# Antibody variants against a bacterial ADP-ribosylglycohydrolase

Target sequence: MSHVCPICAVVLEPMPRYPRYVCENCATRAVTAEGRPLVFGNEGLSGGFIAQYADTGEPYDSHACWIDGIPCHADEHRFGGIVIEVLA

Starting antibody Fv, numbered sequentially along each chain: VH: QVQLVESGPEMRKPGESLKISCKTSGYIFPDDLIAWVRQLPGKGLQWMGIIILGDSDARYHPSVQGHVTMSTDSSLTTAYLQWSSLKASDTGIYYCARTRGGSGSRFRFDSWGQGTLVTVSS VL: DIQLTQSPDSLAVSLGERATINCKSSQSPPPYSLDDNVLAWYQHKSGQPPKLLFFWASIRASGVSDRFSGSGSGTDFTLTIDNLQAEDVALYYCQHYRDGTWNFGQGTKLEIK

Co-folded model of the target and the binder:
Amino acid sequence: MSHVCPICAVVLEPMPRYPRYVCENCATRAVTAEGRPLVFGNEGLSGGFIAQYADTGEPYDSHACWIDGIPCHADEHRFGGIVIEVLA
Amino acid sequence: QVQLVESGPEMRKPGESLKISCKTSGYIFPDDLIAWVRQLPGKGLQWMGIIILGDSDARYHPSVQGHVTMSTDSSLTTAYLQWSSLKASDTGIYYCARTRGGSGSRFRFDSWGQGTLVTVSS
Amino acid sequence: DIQLTQSPDSLAVSLGERATINCKSSQSPPPYSLDDNVLAWYQHKSGQPPKLLFFWASIRASGVSDRFSGSGSGTDFTLTIDNLQAEDVALYYCQHYRDGTWNFGQGTKLEIK
């Protein structure tokens, strides 16, 4: 019926394929296990999911991230863009 | 190469049903997407929705949600757009367009059908 | 609701001169996203389907003349046509992807002056 962000409980449109997805505001707070901020993208024609440390631009070779200490997985949305889900 | 061939022009009255088609050929893959884009009289291009060819998972623009249905055939080569009840305001040209399913490719429409003219009038 | 606004709505340019079309998005890319140039350009001539010109703002599609160029990022994008030819008369559309939707600008009509 409806979906709430599993981090902050804001009401969101349901996405049946991504039942644990977080809102945009929470996604902006994604960090590494060490607390370094992350940004994500879909770089290049043949490229896929990419992540970088937001402060340095260095590659982060992982899908794993944390939002308010909650472990999450970032990936490409099936229709494009980035989706972050809390781990089940 | 990819080719998209749409079904021919249609004339209908308000309240009638209609199903139009977009047959794909060439280098087409199950995770490729077919979008429907319309041009109403005096208007620009409007994205209506998009469907994944291989499994019929679809996303609709809110303005047409519940009014149209997108589908694919079991051979995964033809996409369909259908109305259960046409309105006069549905008159326009309907294009199908392909985007590759690969990462980074889903943001653009690299191949287009010729368009299907749909005329709905009393 | 995301809006793409093209300017101008209509443009008349002399043969051999330069035409410039701008496209502006009402929203910035999401702060967590590196993808700040997810914009395509299309040429739409009467009686033909639209034709892809550029994607990722500045990457030229196959078969597109080098007289055309695309640029921009964030919210502001530009299509430029140098050495304008009669065959360039068309409607031009920008198209953006944001929040799970593919959005078109309202179109720009290019004519020979």

All structures and changes in binding described here were computed from modelled interfaces, and none was measured.

## The CDR-L1 and CDR-H2 loops

Light-chain P31→F was predicted to diminish binding relative to the starting design. The proline had rested against target T28, on a helix, and the variant could not be placed with confidence. A bulky ring may fit poorly there, or CDR-L1 may need proline's rigidity.

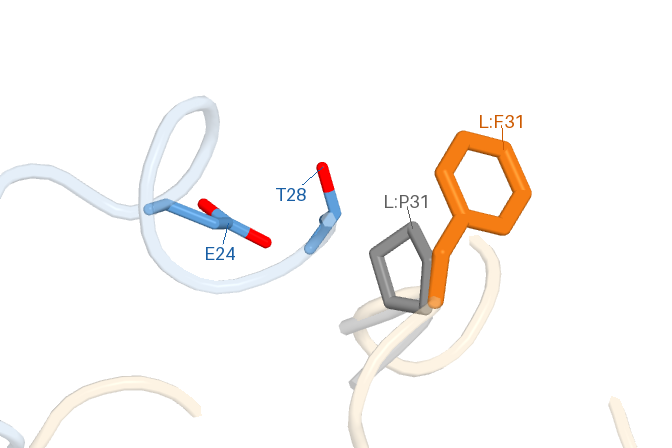
Light-chain P31→F near target E24 and T28, with the old side chain gray, the new one orange and target residues blue. Here and below, any dashes link polar atoms that lie close in one sampled model; only those that persist from model to model count as bonds in the text.

Heavy-chain I52→Q and F107→V together came out behind in the prediction. I52 had lain against target R78 and F79, and F107 against target N42 and G80. Both edits removed nonpolar surface, but with no reliable model of the complex, neither could be singled out.

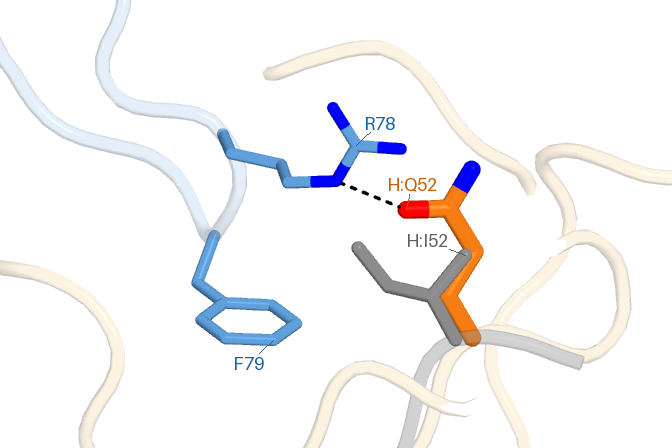
Heavy-chain I52→Q beside target R78 and F79.

Heavy-chain I52→F gave a predicted gain and became the current lead. Phenylalanine touched the same target residues, R78 and F79, and its flat ring probably suits both an arginine and an aromatic neighbor. The gain came despite some losses elsewhere, including the salt bridge from heavy-chain R106 to target E76.

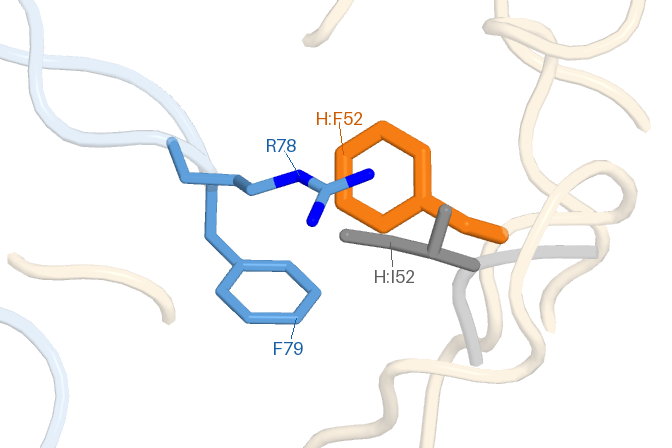
Heavy-chain I52→F beside target R78 and F79.

The variant with light-chain S33→D and L34→F fell behind the current lead in the prediction. Position 33 only grazed the target with either residue. F34 kept leucine's backbone hydrogen bond to target F40 and its packing on V39, F40, G41 and Q52, and also reached I50. These contacts did not explain the loss, which could have come from either edit.

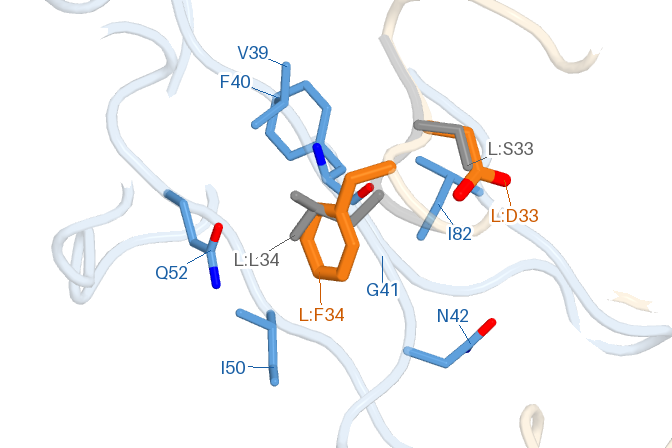
Light-chain S33→D and L34→F with target V39, F40, G41, N42, I50, Q52 and I82.

Pairing heavy-chain F52→M with D55→N brought a large predicted loss. The edits removed the ring lying against target R78 and F79 and the charge that formed a salt bridge with R78. Either could have mattered, and the variant's placement was too uncertain to show new contacts.

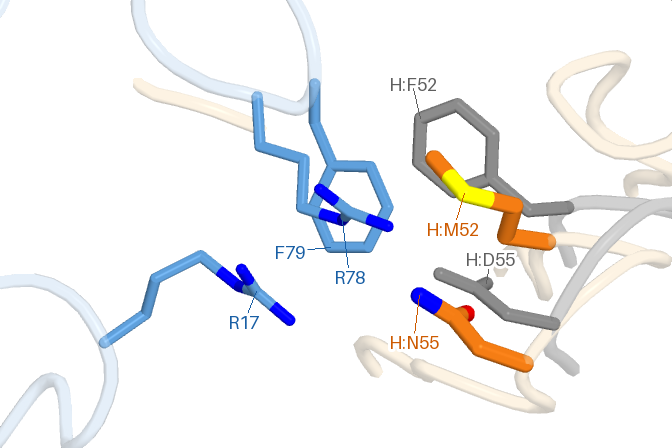
Heavy-chain F52→M and D55→N near target R17, R78 and F79.

## The target strand at G41 and N42

Light-chain D35→G was predicted to diminish binding sharply. The aspartate had touched target G41 and N42 and hydrogen-bonded to the N42 backbone. Glycine has no side chain to do this and may also loosen the loop, though no dependable structure emerged to check.

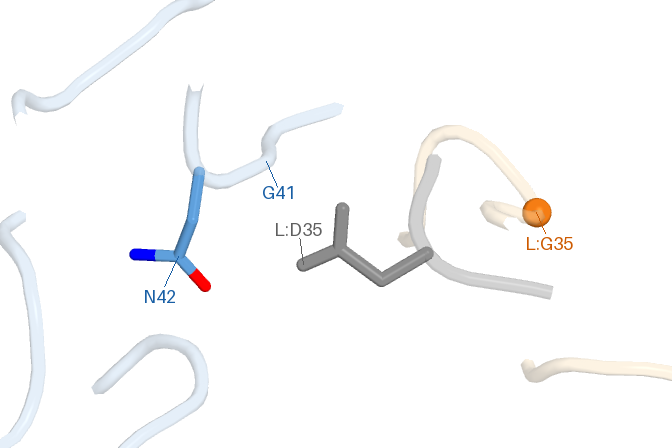
Light-chain D35→G beside target G41 and N42.

Light-chain D35→A with F55→L came out far behind in the prediction. A35 made no lasting contact with the target, while L55, in the framework, still met target L45 as phenylalanine had. Other contacts shifted too, including heavy-chain F107 leaving target N42. Given the glycine result, the missing aspartate was the likelier cause.

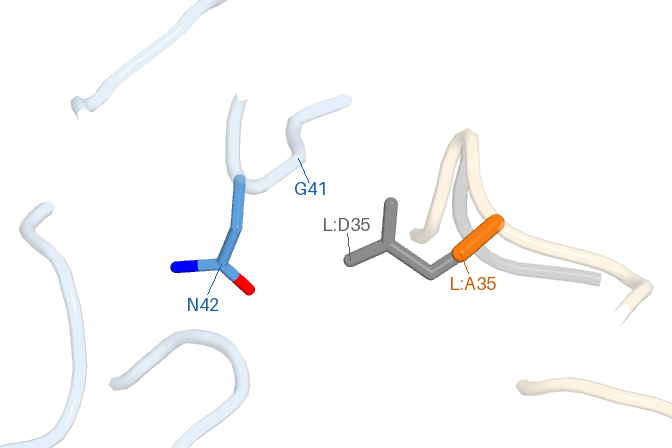
Light-chain D35→A beside target G41 and N42.

## The target loop at R78 and F79

Heavy-chain F52→Q alone produced a large predicted loss. Glutamine hydrogen-bonded to target R78 but gave up the ring's packing on R78 and F79, and heavy-chain D57 and R106 gained contact with R78. An exposed hydrogen bond competes with water, so it probably could not replace the buried nonpolar surface.

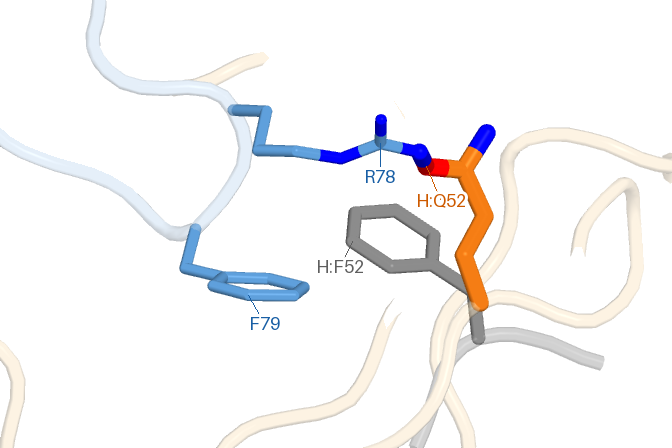
Heavy-chain F52→Q beside target R78 and F79.

Heavy-chain D57→L and G104→L were together predicted to diminish binding. L57 lay against target R78 and F79 but could not keep aspartate's salt bridges to R17 and R78. L104 met target E43, where glycine had only skimmed the surface. Losing an acid between arginines was a plausible cost, although the edits were not separated.

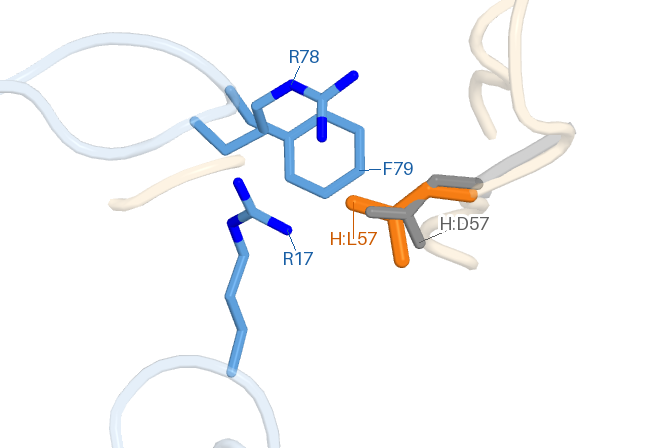
Heavy-chain D57→L with target R17, R78 and F79.

## Around the rim of the interface

Light-chain P30→V came out behind in the prediction. Proline had sat against target E24, which valine hardly reached, and a new contact between heavy-chain F107 and target G81 did not compensate. As at position 31, proline may help hold CDR-L1 in shape.

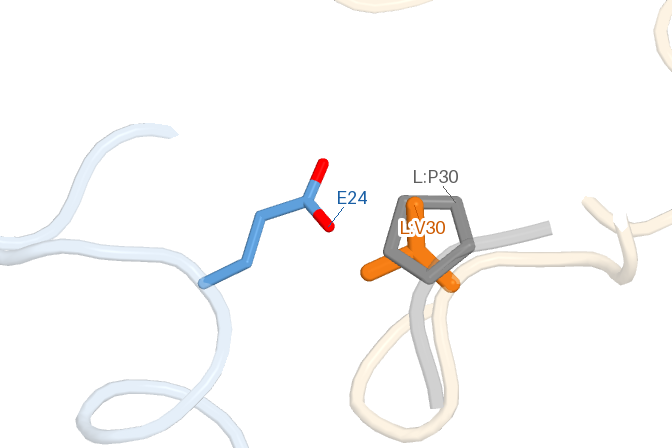
Light-chain P30→V beside target E24.

Light-chain F55→Y left predicted binding about level, and the current lead stayed. Tyrosine did not maintain phenylalanine's contact with target L45, suggesting that this contact contributed little.

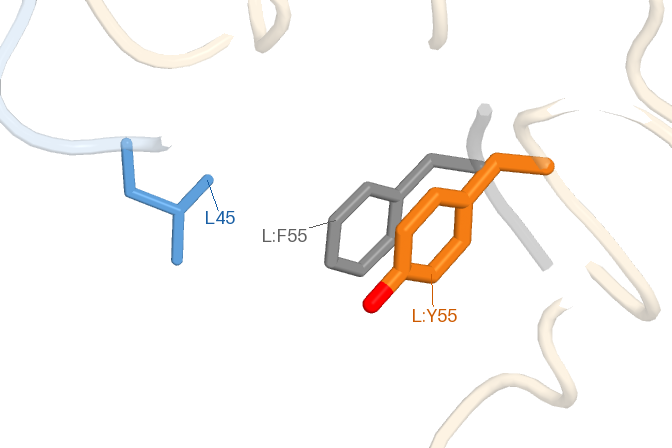
Light-chain F55→Y near target L45.

Light-chain G100→A, in CDR-L3, made no clear difference in the prediction and was not kept. Glycine had no persistent contact, whereas alanine reached target F79. Heavy-chain S105 gained a hydrogen bond to the target L45 backbone and light-chain L34 regained target I50, while heavy-chain F107 left target N42. These shifts may have been minor or offset one another.

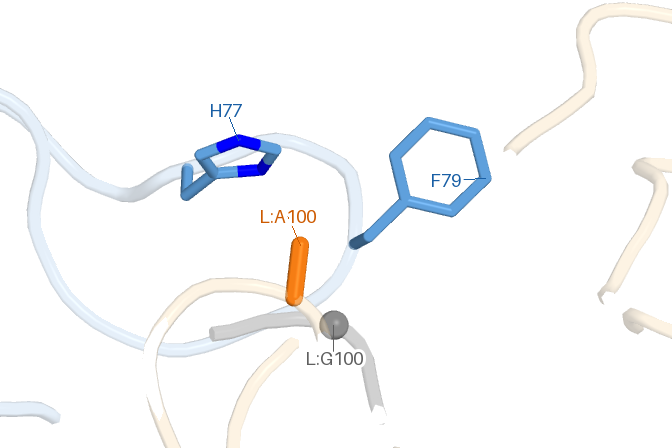
Light-chain G100→A near target H77 and F79.

Heavy-chain R108→I, in CDR-H3, was predicted to boost binding, and this variant became the current lead. Both side chains only brushed target L45. Light-chain L34 picked up target I50, while heavy-chain F107 lost target N42 and G80 and light-chain D35 lost G41. The contacts offered no clear explanation, so an indirect effect of loop shape or charge was possible.

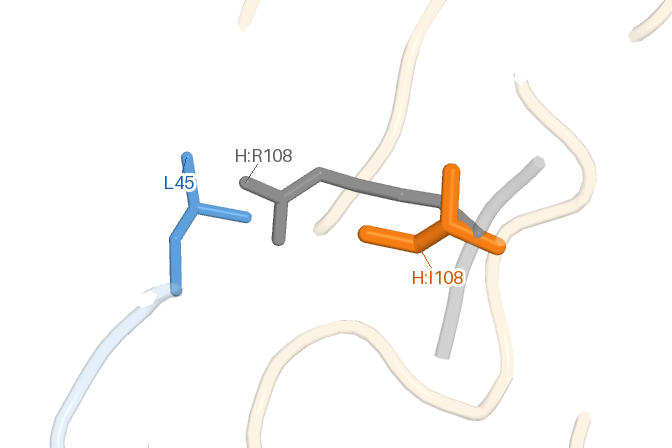
Heavy-chain R108→I near target L45.

Heavy-chain D57→E with light-chain G100→L came out ahead in the prediction, and both were carried into the current lead. The longer acid preserved the salt bridges to target R17 and R78 and the contact with F79. Leucine reached target M15 and H77, adding packing where glycine had offered none.

Nearby, heavy-chain D55 gained a salt bridge to target R17, and heavy-chain R106 settled against target R78. Heavy-chain R59 exchanged its hydrogen bond to target H77 for a salt bridge to E13. Added packing and better charge pairing could each have helped, so neither edit could take the credit alone.

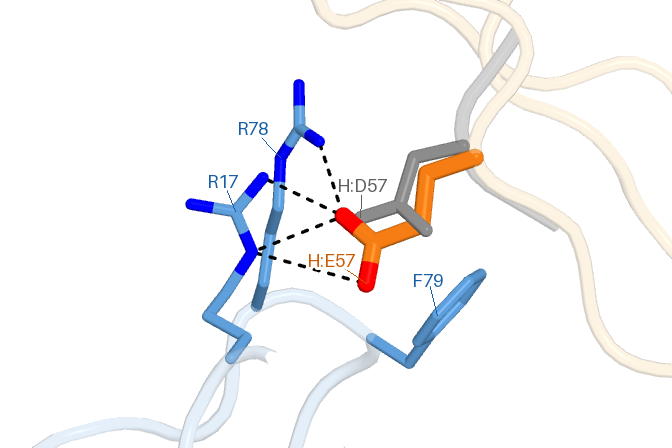
Heavy-chain D57→E with target R17, R78 and F79.

## CDR-L1 along the F40 strand

Light-chain Y32→V led to a large predicted loss against the current lead. Tyrosine had spanned target E24, A27, T28, F40 and I82. Valine kept the backbone hydrogen bond to F40 but packed only against A27 and F40, apparently too short to fill the space between helix and strands.

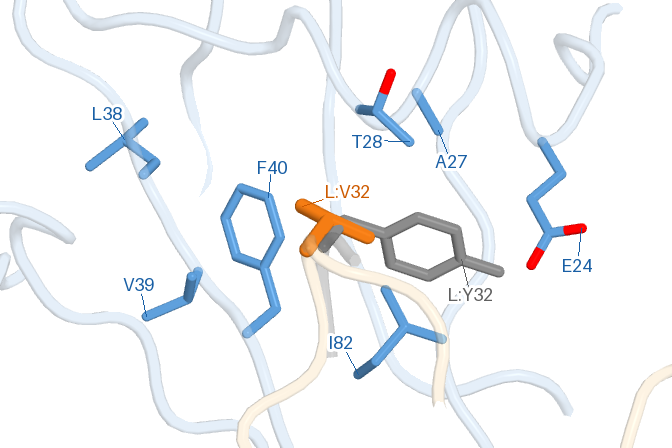
Light-chain Y32→V with target E24, A27, T28, L38, V39, F40 and I82.

Light-chain L34→D was predicted to diminish binding greatly. The backbone hydrogen bond to target F40 survived, but leucine's packing on V39, F40, G41, I50 and Q52 disappeared. Heavy-chain S105 also lost its backbone pairing with target L45. A short, charged side chain was probably a poor match for this largely nonpolar patch.

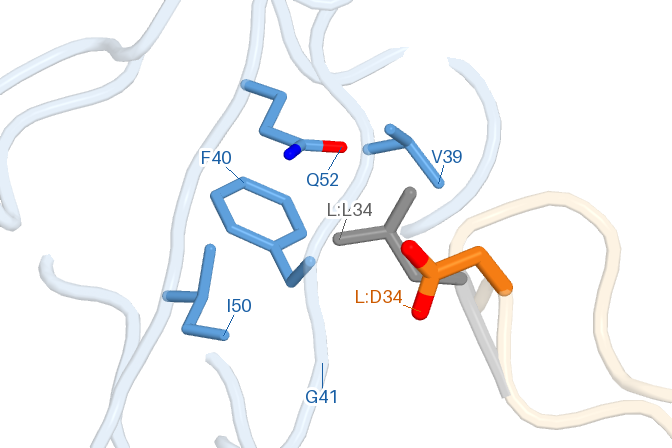
Light-chain L34→D with target V39, F40, G41, I50 and Q52.

## The interface as a whole

The best design carried heavy-chain I52→F, D57→E and R108→I with light-chain G100→L. It came out far ahead of the start in the prediction, with a confidently modelled interface.

Its sequence: VH: QVQLVESGPEMRKPGESLKISCKTSGYIFPDDLIAWVRQLPGKGLQWMGIIFLGDSEARYHPSVQGHVTMSTDSSLTTAYLQWSSLKASDTGIYYCARTRGGSGSRFIFDSWGQGTLVTVSS VL: DIQLTQSPDSLAVSLGERATINCKSSQSPPPYSLDDNVLAWYQHKSGQPPKLLFFWASIRASGVSDRFSGSGSGTDFTLTIDNLQAEDVALYYCQHYRDLTWNFGQGTKLEIK

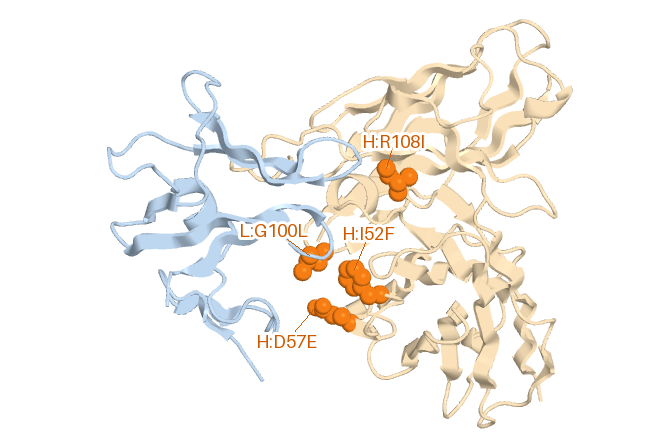
The whole final complex, with the target pale blue, the binder pale orange and side chains that differ from the start as orange spheres.

At target R78 and F79, the predictions favored an aromatic ring at heavy-chain 52, flanked by acids at heavy-chain 55 and 57 that paired with target R17 and R78. Target F79 was further enclosed by heavy-chain L33, I50, R59 and R106 and light-chain Y97 and W102, none of which was varied. Leucine at light-chain 100, against target M15 and H77, was favored together with glutamate at heavy-chain 57. Isoleucine was preferred to arginine at heavy-chain 108, for unclear reasons.

Along the target's F40 strand, the predictions favored a large aromatic at light-chain 32, leucine at 34 and aspartate at 35 to bond with the target N42 backbone, preceded by prolines at 30 and 31. Backbone pairing with F40 was not enough without side-chain packing.

The predictions argued against a polar residue at heavy-chain 52, a small one at light-chain 32, a charge at light-chain 34, and loss of the light-chain 35 aspartate or either proline. Less directly, since those edits came in pairs, they also disfavored neutralizing the acids that faced the target's arginines.